Nanobody design against a type 11 methyltransferase

The target was a type 11 methyltransferase from Gammaproteobacteria, possibly a single domain of the full protein. The site lay on a set of β-strands and the neighbouring loops and helices. The binder was a 120-residue nanobody (VHH). All structures and binding outcomes here were computed, not measured.

Target sequence: MTDGEGITYRCEDLQNLTLAANSCELVYSSLALHYLPDIAPLLATVYRALTPGGVLVFSAEHPIYTAPLQQGWRLDENGQKSWPVSHYQQEGERISNWFADGVKKQHRKLGSWINALVAAGLVIEHVDEWGPTAEQIAANPALDEEKERPMIFLLRARKPA

Starting nanobody: QVQLQESGGGLVQPGGSLRLSCAASGSFLIVLAMGWYRQAPGKQREQVATIISDIGTDYADSVKGRFTISRDNAKNTVYLQMNSLKPEDTAVYYCNAEPLFPDPRSRHSWGQGTQVTVSS

Structure prediction before any mutation:
Amino acid sequence: MTDGEGITYRCEDLQNLTLAANSCELVYSSLALHYLPDIAPLLATVYRALTPGGVLVFSAEHPIYTAPLQQGWRLDENGQKSWPVSHYQQEGERISNWFADGVKKQHRKLGSWINALVAAGLVIEHVDEWGPTAEQIAANPALDEEKERPMIFLLRARKPA
Amino acid sequence: QVQLQESGGGLVQPGGSLRLSCAASGSFLIVLAMGWYRQAPGKQREQVATIISDIGTDYADSVKGRFTISRDNAKNTVYLQMNSLKPEDTAVYYCNAEPLFPDPRSRHSWGQGTQVTVSS
């Protein structure tokens, strides 16, 4: 929470992160892990840093969202939006211009996310594939398209006690 | 452009209770995480409690068991119930909110804070 911007500055900074063993009851990562080419070293670092029974909570861009090589809605003849999930099986680099041109991110299949957490020894407790509520859409109609597919997921995983 | 307004502070005797509120408003974005931080005179701002969507809460060791964070997502409002207050809880309490879709050009803003004073 505090100074999260310093941690997400560069992907190599996260890959080189060190934490004292058994020092954290909660590790929180917001929208950062999808920039790492390989999350296994970071997950191992997090596992060692968590106290027994401690949790990792993170948010990341969803595999459905990251899959296409060219992101964007497709409109059919009736004006209905769909999100192409093309190239889903092709993991690896994707280019994003969301807030700055040429930002590199990584597409991982759902299984790759799950298996990385399992291999690190973490127990997945909850996954939230975020979508807006009707109340949120009423307050901000630009969110209406977000009901069609999850852009982001949140996940809680626990180090066994 | 998220505006954060803290309220509910005040003067209270040791052992007393207060409930802080923080409402997020303005160019309203979906808020992923909300939290409370505090800063005593001459000290660095420290985390007190954080709530992340409906999937996680975290508390500083010094307040565990005495403070409870909760949120009302429909109102984008976070609450901090502070029980069994001690003089060392005296500080200005600040709310922080993390939007779901951060824009690097958008700064997280801190409100003016709300003073909590625990003294006899």

Numbering runs sequentially along each chain and follows no antibody scheme. In the starting model, CDR2 lay against target strand residues L26, Y28, V57 and L154, while CDR1 and CDR3 both reached target loop residue W130. Each step mutated the parent sequence, meaning the best design so far, and was compared with it.

1. S53V, in CDR2, underperformed in silico and was dropped. The serine had only grazed target D128 and L154, and the valine variant could not be placed reliably. Losing a hydroxyl beside an aspartate, or adding a branch next to the backbone, may have been unfavourable.

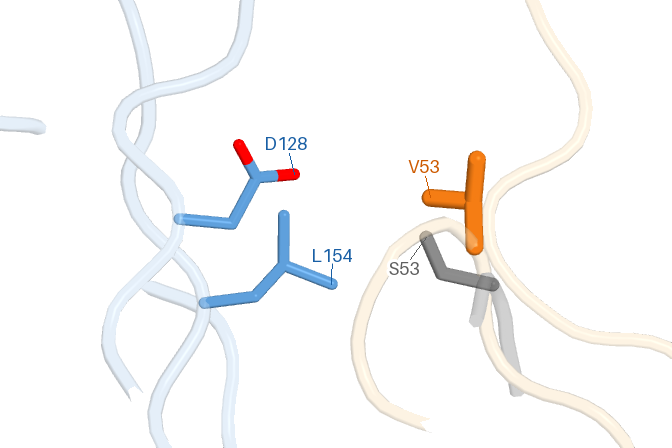
S53V with target D128 and L154; close-ups show the old side chain in gray, the new one in orange and target residues in blue. Throughout, dashed lines are the polar contacts of just the one model drawn; the text follows the consensus of the predictions, so the two can differ.

2. L100Y and P104A, both in CDR3, gave a predicted gain and became the parent sequence. Binder L100 had rested on target W130 and I152. In a shifted pose, the tyrosine kept I152, reached target L31 and M151, and hydrogen-bonded to target E61. A104 gave up the proline's contact with target F99. Tyrosine can serve both nonpolar and acidic neighbours, but neither mutation was tested alone.

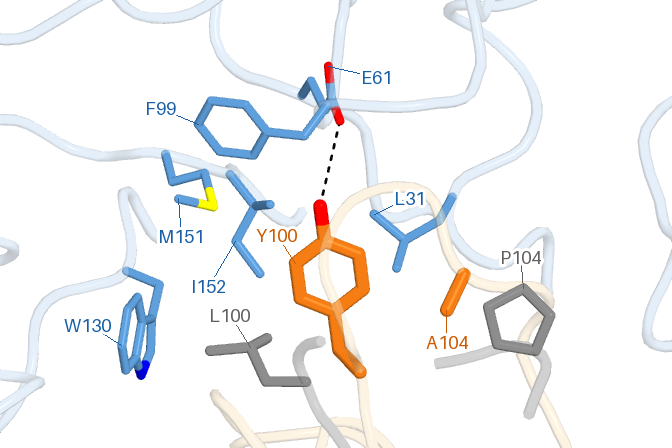
L100Y and P104A with target L31, E61, F99, W130, M151 and I152.

3. Y100L with P102A, again in CDR3, brought a predicted loss, so Y100 stayed. The leucine returned to target W130 and I152 without the hydrogen bond to target E61. Binder P102 had lain against target W98, whereas the alanine only brushed target F99. The pose moved, and binder L32 came away from target L31 and L154. Either mutation could have been responsible.

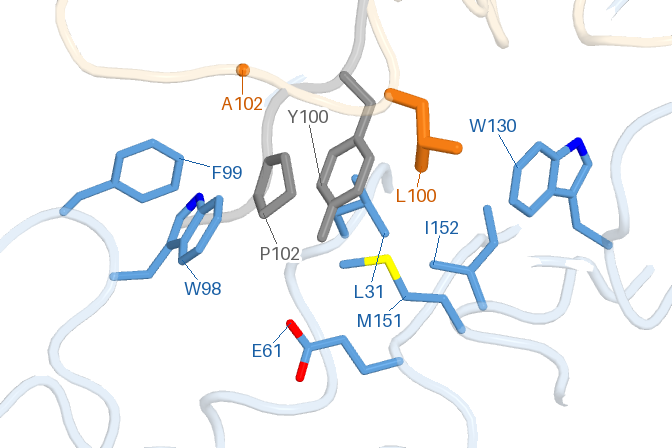
Y100L and P102A with target L31, E61, W98, F99, W130 and I152.

4. L29A in CDR1 and E98I in CDR3 underperformed by a wide margin in silico and were discarded. Binder L29 had contacted target M151, and binder E98 had hydrogen-bonded to target Y28 and S30. No dependable binding mode emerged for the variant. Alanine has little reach and isoleucine cannot accept hydrogen bonds from hydroxyls, so both changes plausibly hurt.

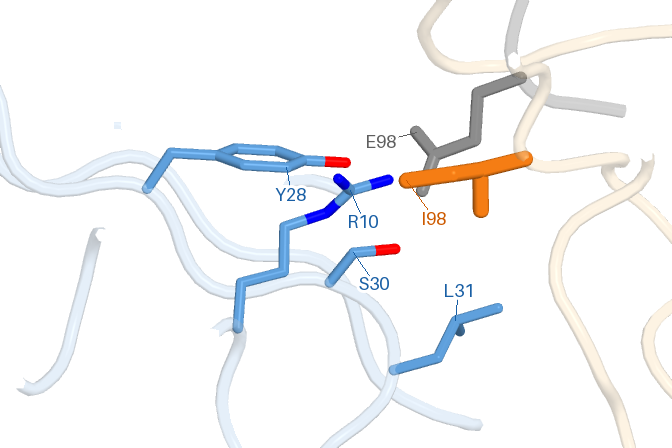
E98I with target R10, Y28, S30 and L31.

5. G56Q, in CDR2, outperformed the parent sequence in silico and replaced it. The glycine had scarcely met target R156, while the glutamine lay across target L26 and V57. Covering these nonpolar strand residues probably helped, even though binder D58 lost its contacts with target E5 and G6.

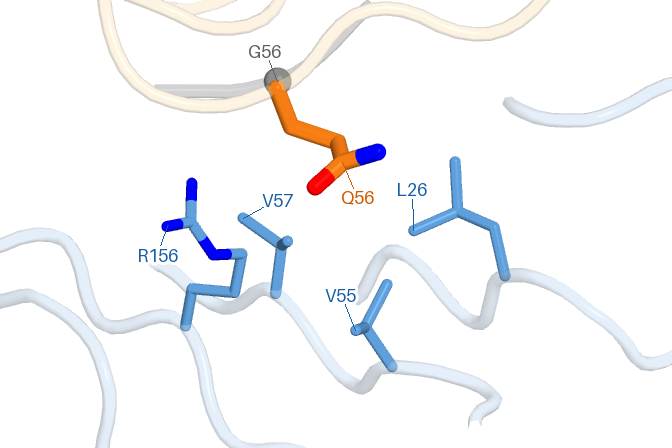
G56Q with target L26, V55, V57 and R156.

6. The CDR1 pair G26R and F28I produced a predicted loss and was not kept. The backbone hydrogen bond from binder G26 to target N140 gave way to one from the arginine to the backbone of target A139. Binder F28 had leaned on target L143, but the isoleucine merely skimmed target N140. As the pose shifted, binder I30 also left L143, suggesting that poorer coverage of this helical leucine contributed.

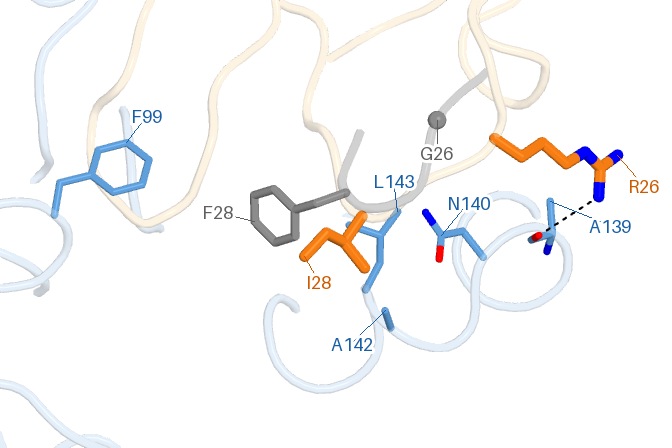
F28I and G26R with target A139, N140, A142 and L143.

7. S53N in CDR2 and P102L in CDR3 underperformed in silico, leaving the parent sequence in place. The asparagine preserved the hydrogen bond that the serine now made to target D128, but not its contact with target L154. Binder P102 had nestled among target W98, F99 and M151, and the leucine retained only W98. The pose also changed, and thinner packing at either position may explain the result.

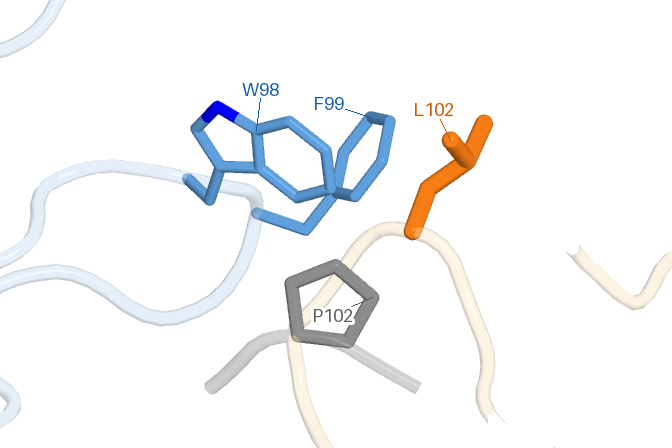
P102L with target W98 and F99, the old binder laid onto the new pose.

8. A predicted gain followed I30T in CDR1 and Y100L in CDR3, and both were carried forward. The threonine kept the isoleucine's contact with target W130 but released target L143. L100 traded target E61 and M151 for W130 and stayed on target I152. In the new pose, binder L29 settled against target W130, L143 and M151, which may have been the benefit. Y100L had also been part of the loss in step 3, so its value seemed to depend on the surrounding sequence.

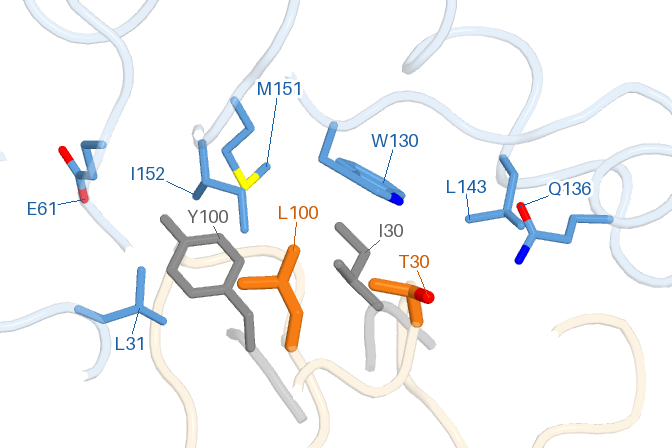
Y100L and I30T with target E61, W130, L143, M151 and I152.

9. Q56V and D58E, both in CDR2, caused a large predicted loss and were rejected. The valine touched target L26 and V57, where the glutamine in this parent sequence touched only V57. The glutamate stayed on target L26 but brought its negative charge close to target E25. The pose shifted, and binder L29 lost target W130, L143 and M151. Charge repulsion and the loss of that nonpolar cluster were both plausible causes.

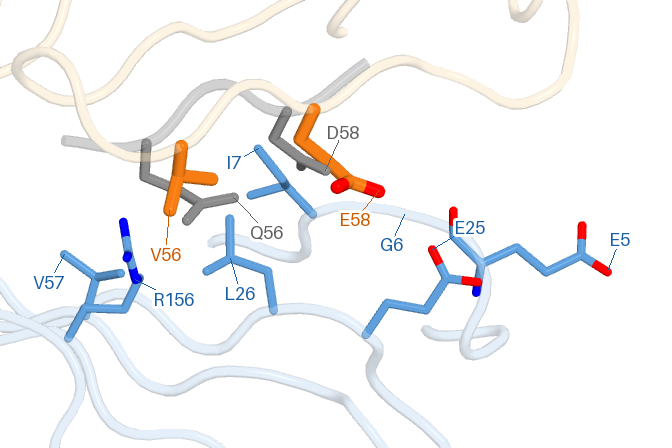
Q56V and D58E with target E25, L26 and V57.

10. I52R, in CDR2, heavily underperformed in silico and was set aside. The isoleucine had sat on target Y28 and V57, and with arginine the complex could not be modelled with confidence. A long, charged side chain probably suited this largely nonpolar patch poorly.

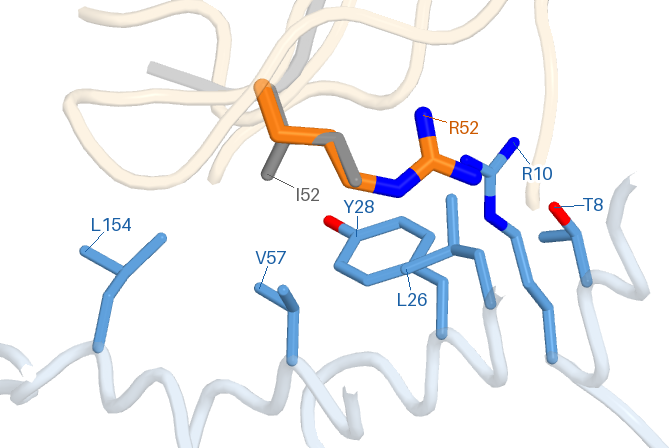
I52R with target L26, Y28, V57 and L154, the variant laid onto the earlier design's pose.

11. S53Y in CDR2 and P99V in CDR3 outperformed in silico and formed the new parent sequence. The serine had hydrogen-bonded to target D128. The tyrosine instead packed against target D128 and W130 and hydrogen-bonded to W130. Binder position 99 had no consistent target contact as either proline or valine. The new contacts pointed to the tyrosine, although an effect of the valine on loop shape could not be excluded.

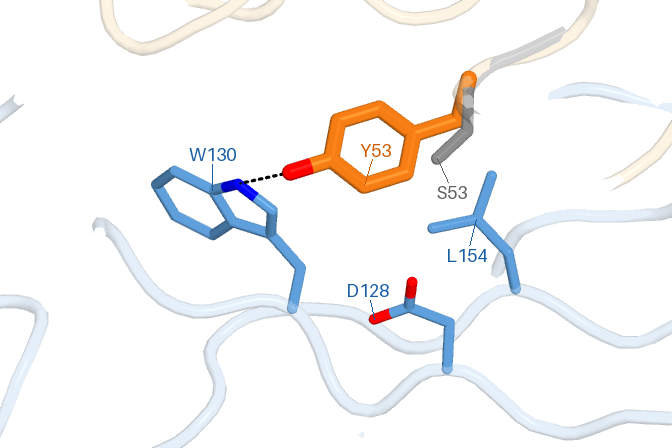
S53Y with target D128, W130 and L154.

12. Q56T in CDR2 and P102G in CDR3 made no appreciable difference in silico and were not adopted. The threonine held target V57 but not target L26, both of which the glutamine had covered. Binder P102 by now only grazed target Y65, W98 and M151, and the glycine similarly brushed the last two. Both positions appeared to have some latitude here.

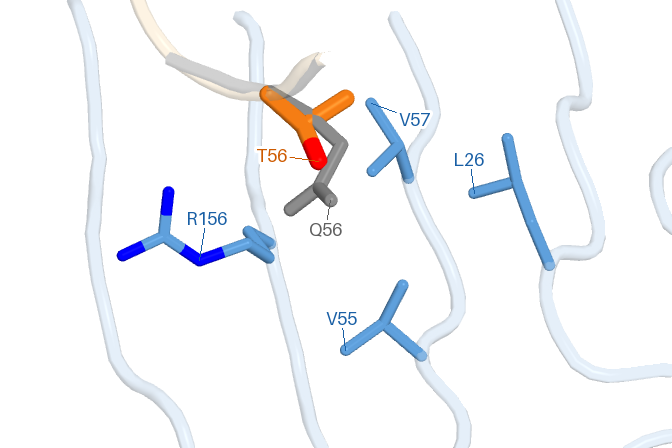
Q56T with target L26, V55, V57 and R156.

13. I52L in CDR2 with S106D in CDR3 registered a predicted loss and was dropped. The leucine kept target Y28 and V57 and added target L26. The aspartate hydrogen-bonded to target S30 and pressed on target L31, both of which the serine had hardly reached. These added contacts did not explain the loss.

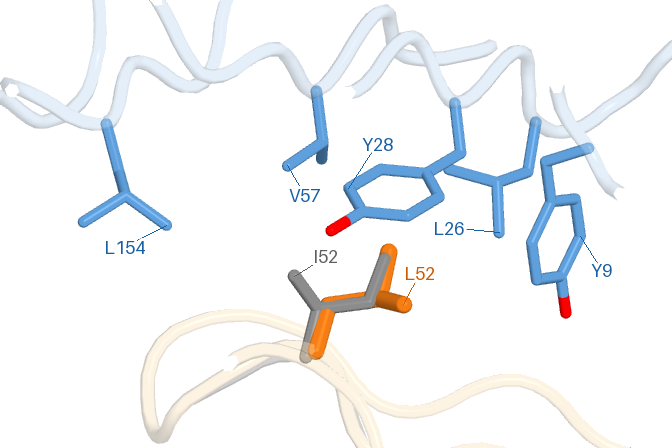
I52L with target L26, Y28, V57 and L154.

14. T30Y in CDR1 and S106Q in CDR3 underperformed in silico, so the parent sequence stood. The tyrosine extended beyond the threonine's partner, target W130, to target G131 and P132. The glutamine firmed up the serine's slight contacts, meeting target L31 and hydrogen-bonding to the backbone of target S30. However, binder L29 left W130, binder Y53 lost its hydrogen bond to it, and binder L32 left target I152. The larger ring may have crowded its neighbours.

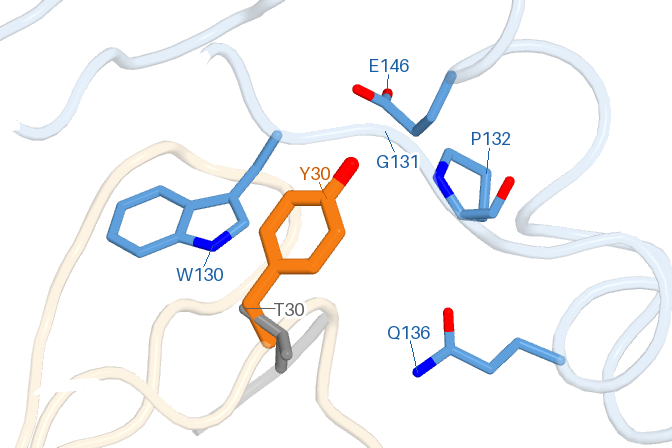
T30Y with target W130, G131 and P132.

15. The CDR3 mutations D103E and R105Q came out about level in silico and were not retained. The glutamate lay on target W98, as the aspartate had. The glutamine also reached W98, whereas the arginine had only skimmed target L31 and V103. Further contact with this tryptophan seemed to add little.

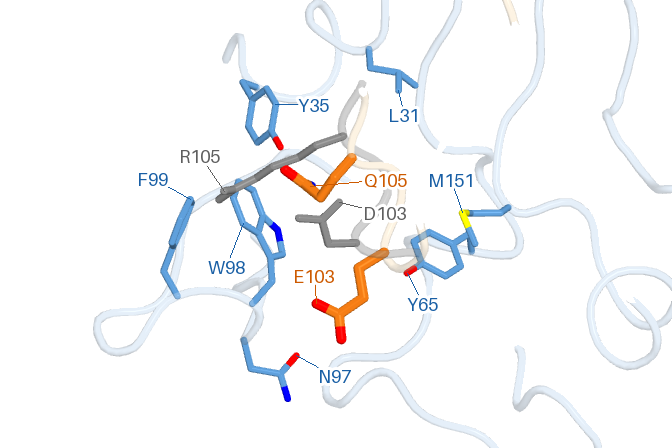
D103E and R105Q with target L31, Y65, W98 and F99.

16. I52P in CDR2 and H108Y in CDR3 led to a predicted loss and were discarded. The proline kept target Y28 but lost target V57, and binder Y53 came off target W130 altogether. Binder position 108 stayed peripheral, brushing target T8 as histidine and target Y28 as tyrosine. Proline's shorter reach and constrained backbone may have disturbed CDR2.

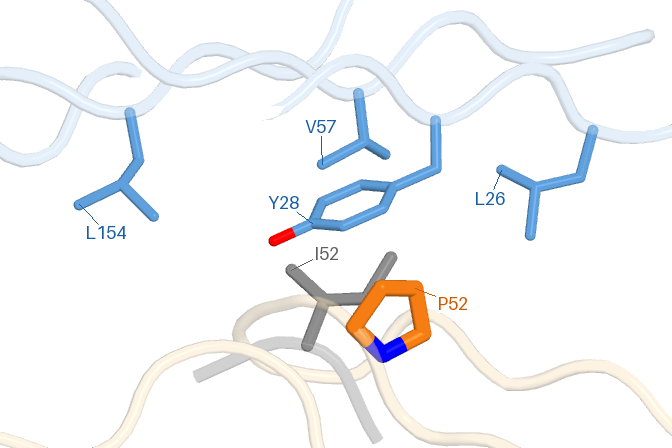
I52P with target L26, Y28, V57 and L154.

17. D103S, in CDR3, left the in silico outcome essentially unchanged, and the parent sequence was kept. The serine contacted target W98 just as the aspartate had, suggesting that the contact did not need a negative charge.

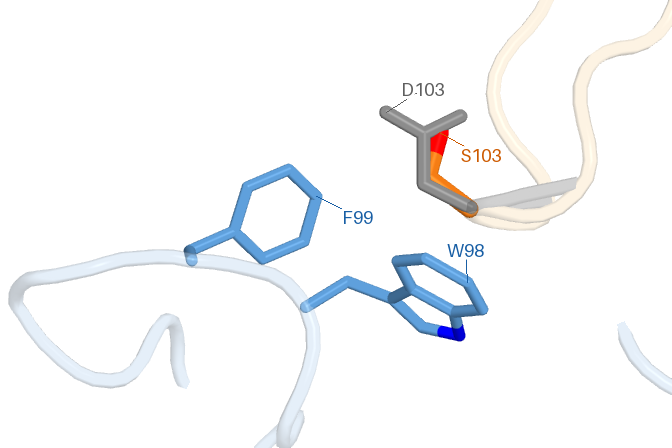
D103S with target W98 and F99.

The best design overall came from step 11 and carried I30T, S53Y, G56Q, P99V and P104A, with position 100 back at leucine. It far outperformed the start in silico, and its interface was predicted with confidence.

Final nanobody: QVQLQESGGGLVQPGGSLRLSCAASGSFLTVLAMGWYRQAPGKQREQVATIIYDIQTDYADSVKGRFTISRDNAKNTVYLQMNSLKPEDTAVYYCNAEVLFPDARSRHSWGQGTQVTVSS

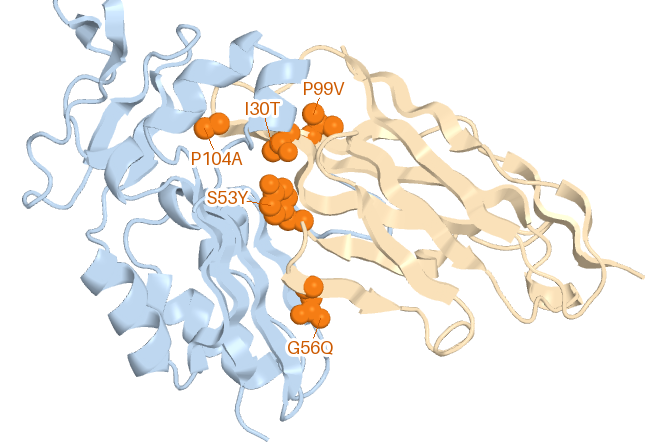
The whole final complex, with the target in pale blue, the binder in pale orange and side chains that differ from the start as orange spheres.

The predictions favoured a binder that covered two largely nonpolar areas. On the target strands, binder I52 sat on Y28 and V57, binder I55 on V57, H126 and L154, and binder Q56 on L26 and V57. Isoleucine was preferred at position 52, and glutamine beat glycine at 56. Around target W130, the favoured arrangement had leucines at binder positions 29 and 100, a small threonine at 30, and a tyrosine at 53 that both packed and hydrogen-bonded. Those leucines also reached target L143, M151 and I152. Polar anchors came from binder E98, bonded to target Y28 and S30, and from the backbone of binder I55, bonded to target R156. Binder position 103 accepted aspartate, glutamate or serine.

The predictions argued against arginine at binder position 52 and valine at 53. With less certainty, because the mutations came in pairs, they also disfavoured trimming L29, making position 98 nonpolar, placing a large ring at 30, or extending an acidic side chain toward target E25. Extra contacts elsewhere did not make up for disturbing the packing around target W130.